The target is a DUF3077 domain-containing protein from Pasteurellaceae, or possibly one domain of it: MTNQIPTHCALSLKNTGKLNSAIERAKAILTLIRNDGADSENLENGAFYTSEDVIRTALGVASDLLEQAEQSSKVDFYLTREGKGNE

The starting binder is a nanobody: EVQLVESGGGLVQPGGSLRLSCAASGSISSILLMAWYRQAPGKGRELVAGITSFGGAGYADSVKGRFTISRDNAKNTLYLQMNSLRPEDTAVYYCAFSKIFTMSEETTDYWGQGTLVTVSS

Folding the sequences together gives this model.
């Protein structure tokens, strides 16, 4: 009978890459939205150059990316042999 | 500097429930991975559940479906909800915090002092 117990957990290298990529992409989209029209004297306060429909779509993509980041943050457990008995 | 204090352990009958708390003092902004370990007498320290600062959780097969790890960011507190407790769950439970996305007994940055859970009729 195996005496394996979980002793380690980690975010895998593959999942770390997915997490970092999703965060980077979401930040890029949000930066573009935040800066859209921000320094214009010719727009109403709080207005965007980009249309409302495109802004809403971009926010949706950023939200989806953040959800992907959460899903990629799940930890994996690793088993090792319990150190008892005659070794 | 982070100090971890566990609470909520005690004596409970099989089938019962307990909720463990791990209160953190100090800044936890650098913490990326939090976990509960347990150690029964004569056994190695066993990982029970872990959760990242992004909310992704994982569980040992022996506790899946019975235990839930969670955190309250406003209170800097890590929780372990333990349901359907069995005599095999008897152990000292430790919370552990890590500044990286890897945790082991050797790489954990901060440990609590432990809280005893006894499951016995």

Residues are numbered sequentially along each chain, not by an antibody scheme. The site on the target includes a strand from Ile5 to Ala10, the adjoining Leu11, and the helical residues Leu19, Ile23, Ala69, Glu70 and Ser73, followed by Lys74, Val75, Phe77 and Glu82. The nanobody's framework and CDR3 lie along the strand, while CDR2 faces the helices. Binding has not been measured, and every structure and outcome described here is computed.

The first step puts asparagine in place of the binder's Thr52, in CDR2, and predicted binding is weaker. Threonine packs against the target's Ser73 and hydrogen-bonds to it, including to its backbone. The variant cannot be placed on the target with confidence, but the longer amide may be unable to reproduce the geometry of a hydroxyl close to the main chain.

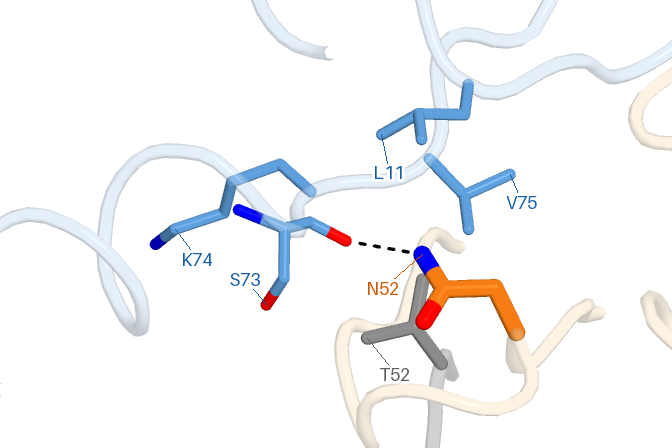
Asparagine in place of Thr52 near the target's Leu11, Ser73, Lys74 and Val75, with the old side chain gray, the new one orange and target residues blue. In every panel, a dashed line is a polar contact in that particular model; only those that persist from model to model count as bonds in the text.

With isoleucine in place of Met103, in CDR3, the modelled interface improves, and this becomes the best design so far. Both residues make the same backbone hydrogen bond with the target's Cys9, so the contacts do not explain the gain. One possibility is that a β-branched residue favors the extended conformation needed to pair with a strand.

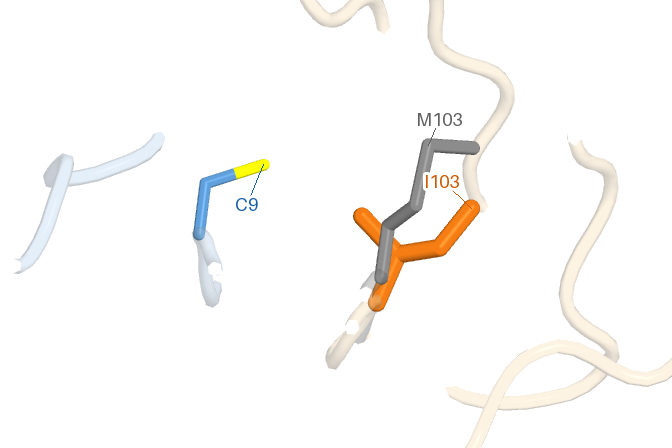
Isoleucine in place of Met103, beside the target's Cys9.

Isoleucine in place of Gly55, in CDR2, is predicted to destabilize the complex greatly. The glycine only grazes the target's Ser73, and the variant has no reliable binding geometry. With so little direct contact to lose, the cost may lie in the loop itself, since glycine permits backbone angles that isoleucine resists.

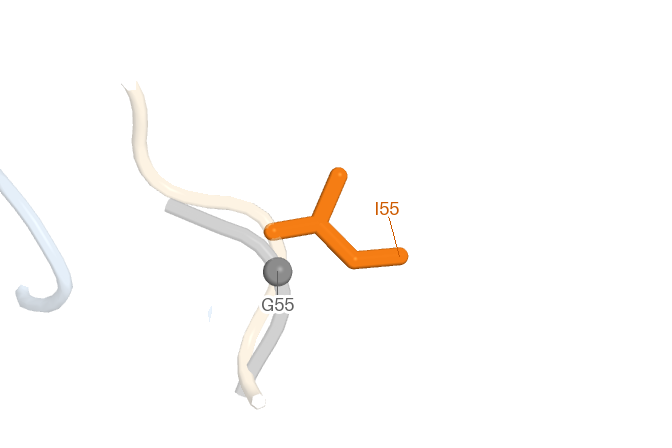
Isoleucine in place of Gly55, with no target residue near enough to be drawn.

The next step combines threonine in place of Gly56 with histidine in place of Tyr59, giving a much poorer predicted binder. Gly56 hydrogen-bonds through its backbone to the target's Ser73, whereas Tyr59 merely brushes Phe77. The variant's position is uncertain, and although disturbing the Ser73 bond is a plausible cause, the two changes cannot be separated.

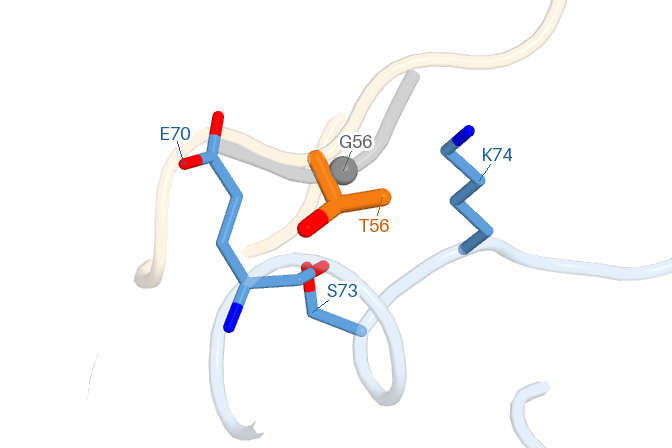
Threonine in place of Gly56 near the target's Glu70, Ser73 and Lys74, with the variant laid onto the earlier design's pose.

When leucine in place of Phe54 is paired with alanine in place of Gly58, both in CDR2, the modelled interface deteriorates. Phe54 rests on the target's helical Leu19 and Ile23, and Gly58 lies at the edge of contact with Val75 and Phe77. No dependable complex emerges. Leucine may cover less of the hydrophobic patch, or the added methyl may disturb the loop.

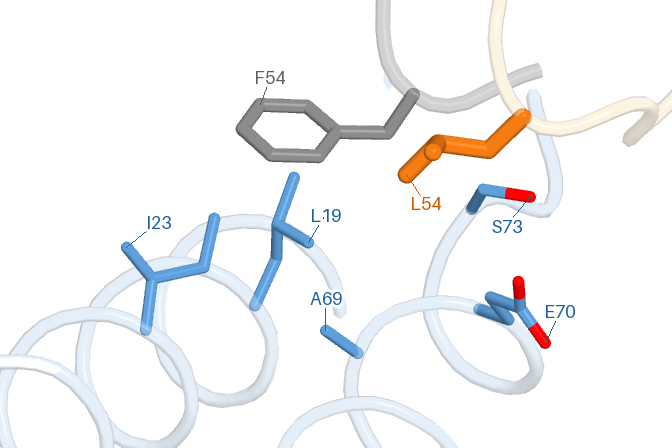
Leucine in place of Phe54, with the target's Leu19, Ile23, Ala69, Glu70 and Ser73.

Isoleucine in place of Phe54, made alone, also weakens predicted binding. The packing against the target's Leu19 and Ile23 gives way to an uncertain arrangement. Hydrophobicity by itself seems insufficient here, and the reach and broad face of the ring probably matter.

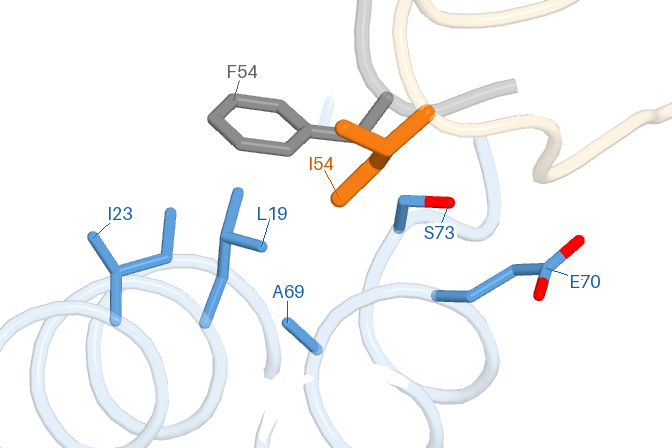
Isoleucine in place of Phe54, with the target's Leu19, Ile23, Ala69, Glu70 and Ser73.

Leucine in place of Gly56 makes the design a far poorer predicted binder, with no well-defined placement. This single change shows that the position is sensitive in its own right. Because the glycine's backbone comes close enough to bond with the target's Ser73, there may be little room for a side chain.

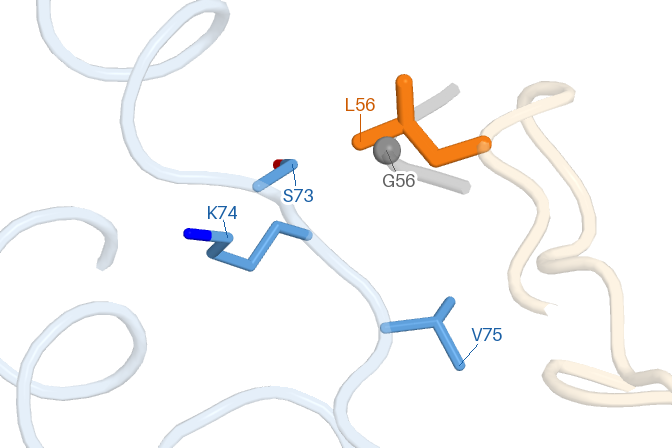
Leucine in place of Gly56, near the target's Ser73, Lys74 and Val75.

Serine in place of Gly56, together with isoleucine in place of Phe101 in CDR3, is predicted to destabilize the complex severely. Two anchors are altered at once: the glycine's bond to the target's Ser73, and the phenylalanine's packing and backbone hydrogen bond with Leu11. The resulting model is too uncertain to show which suffers.

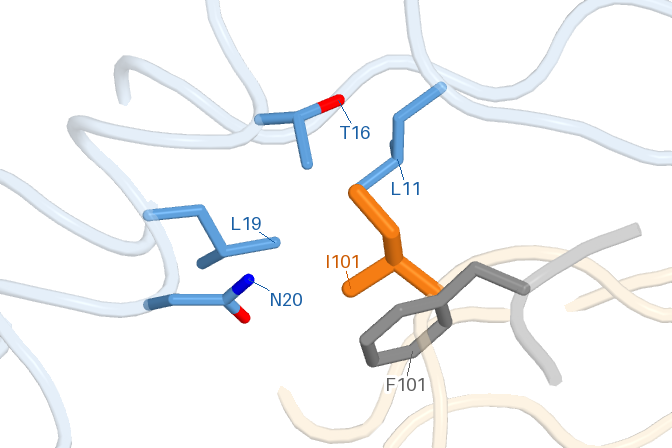
Isoleucine in place of Phe101, with the target's Leu11, Thr16, Leu19 and Asn20.

Valine in place of Ile103 leaves predicted binding essentially unchanged, and isoleucine is kept. The backbone bond to the target's Cys9 persists, and the framework's Lys43 gains contact with the target's Glu82. Valine is also β-branched, which fits the idea that branching matters more here than length.

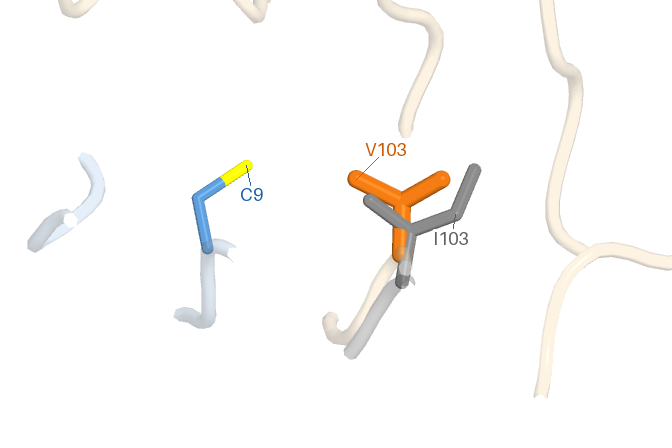
Valine in place of Ile103, beside the target's Cys9.

With threonine in place of Gly55, predicted binding is weaker. The glycine's faint contact with the target's Ser73 is again replaced by an unreliable placement. Threonine costs less than isoleucine, but the loss with both a polar and a nonpolar residue suggests a constraint on loop shape.

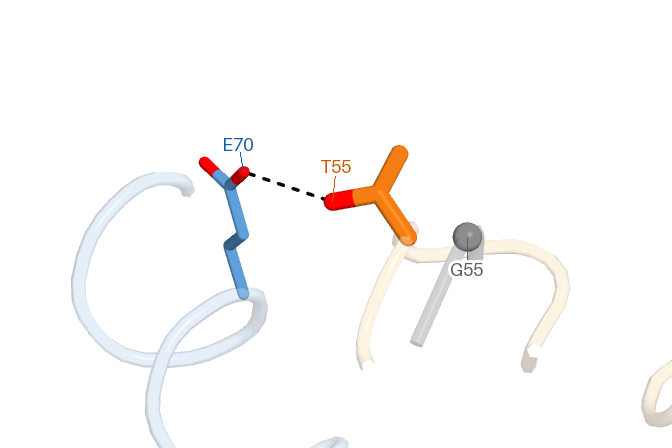
Threonine in place of Gly55, near the target's Glu70.

The modelled interface deteriorates sharply with tryptophan in place of Gly56. No trustworthy structure remains in which to look for the backbone bond to the target's Ser73. Like leucine, the bulky indole probably prevents the loop from settling against the end of the helix.

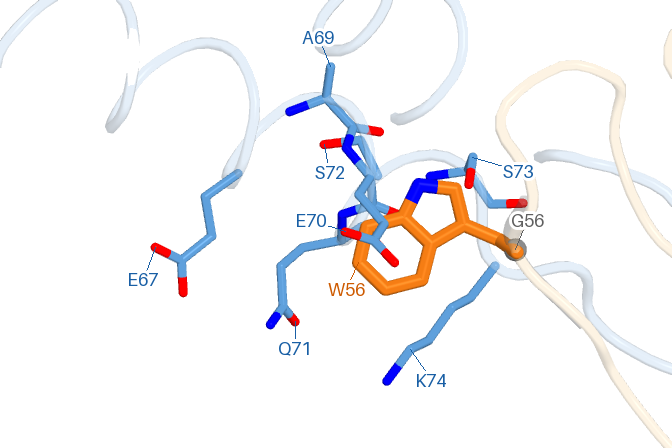
Tryptophan in place of Gly56 near the target's Glu67 and Ala69 to Lys74, with the variant laid onto the earlier design's pose.

Isoleucine in place of Thr52 yields a poorer predicted binder whose orientation is unresolved. It keeps threonine's branching but has no hydroxyl to offer the target's Ser73. Taken with asparagine, this suggests that the position needs a side chain that is both short and able to hydrogen-bond.

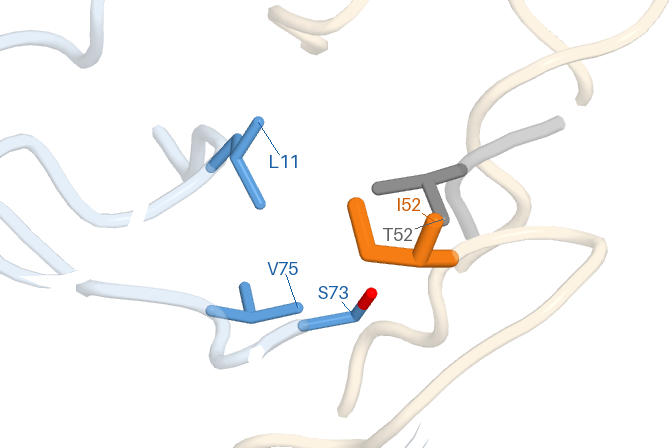
Isoleucine in place of Thr52, with the target's Leu11, Ser73 and Val75.

Threonine in place of Gly50, in CDR2, is predicted to stabilize the complex and joins Ile103 in the best design so far. Glycine scarcely reaches the target's Val75 and Phe77, whereas threonine packs against both, apparently filling a gap beside these hydrophobic residues. Nearby, the binder's Ile103 now packs against the target's Cys9, and Leu33 of CDR1 loses that contact.

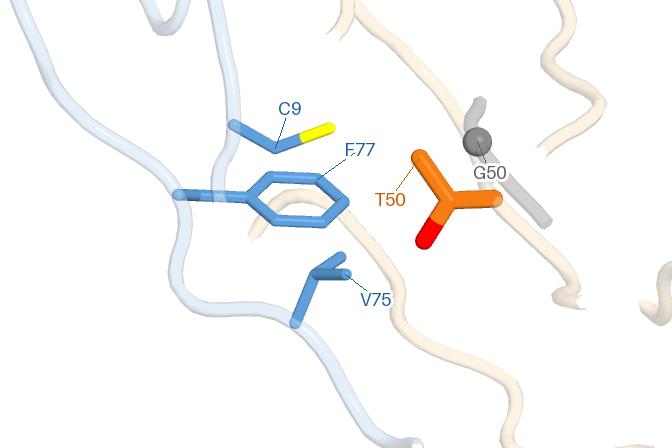
Threonine in place of Gly50, with the target's Cys9, Val75 and Phe77.

Predicted binding is much weaker with leucine in place of Gly58. This glycine also only skims the target's Phe77, but the variant cannot be positioned reliably. Sparse contact therefore need not mean free space: a side chain here may crowd the target or distort CDR2.

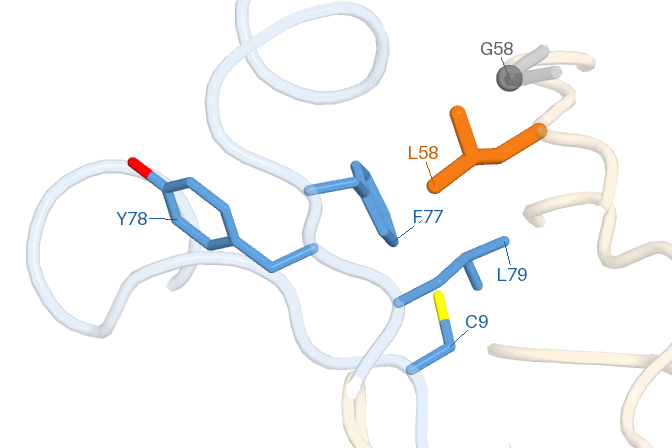
Leucine in place of Gly58, with the target's Cys9, Phe77, Tyr78 and Leu79.

Isoleucine in place of Phe101, now on its own, is predicted to destabilize the complex. It still touches the target's Leu11 but loses both the backbone hydrogen bond to it and the packing on Leu19. Elsewhere, the binder's Leu33 trades Val75 for Cys9, and Tyr37 stops packing against the target's Thr7. The ring appears to bridge the two leucines while keeping CDR3 seated.

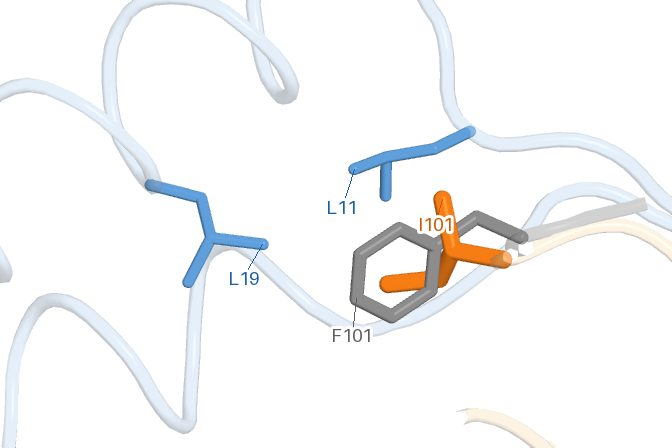
Isoleucine in place of Phe101, with the target's Leu11 and Leu19.

Serine in place of Thr52, combined with valine in place of Ile103, gives a better predicted binder, and both changes are kept. Serine retains the hydrogen bond to the target's Ser73 without threonine's packing, while valine preserves the backbone bond and packing with Cys9. Valine's earlier neutrality points toward serine as the source of the gain, but that comparison predates Thr50, so the credit remains uncertain.

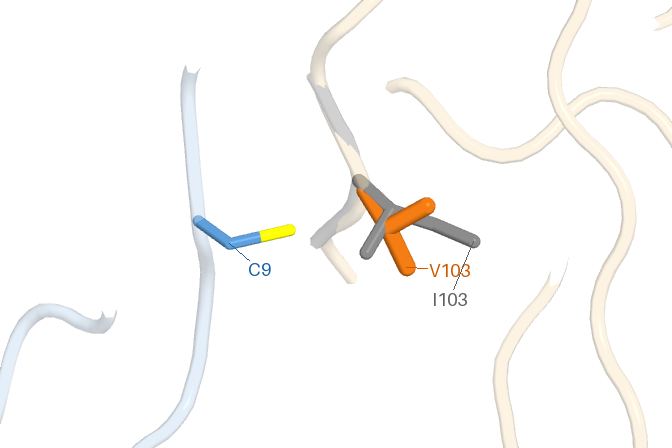
Valine in place of Ile103, beside the target's Cys9.

The best design overall carries Thr50, Ser52 and Val103. It is a far better predicted binder than the starting nanobody, and its interface is modelled with confidence: EVQLVESGGGLVQPGGSLRLSCAASGSISSILLMAWYRQAPGKGRELVATISSFGGAGYADSVKGRFTISRDNAKNTLYLQMNSLRPEDTAVYYCAFSKIFTVSEETTDYWGQGTLVTVSS

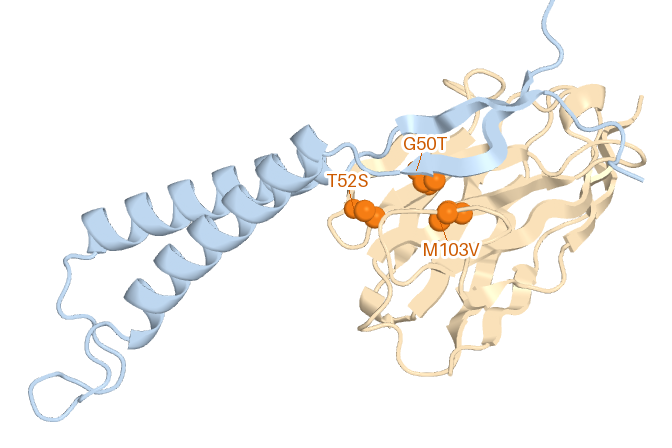
The final complex, with the target pale blue, the binder pale orange and the side chains that differ from the start as orange spheres.

For this target, the predictions favor backbone pairing along the strand and the residue after it, with the binder's Leu47 bonded to Pro6, position 103 to Cys9 and Phe101 to Leu11. The framework adds hydrogen bonds from Tyr37 to Thr7 and from Gly44 to Glu82, although no step varies these residues. Position 103 does well with isoleucine or valine. Phenylalanine is favored at 54, against the target's Leu19 and Ile23, and at 101, against Leu11 and Leu19. Position 52 suits a short hydroxyl side chain for the target's Ser73, and position 50 suits threonine against Val75 and Phe77. The predictions argue against replacing either ring with a smaller aliphatic residue, against asparagine or isoleucine at 52, and against adding side chains to Gly55, Gly56 or Gly58.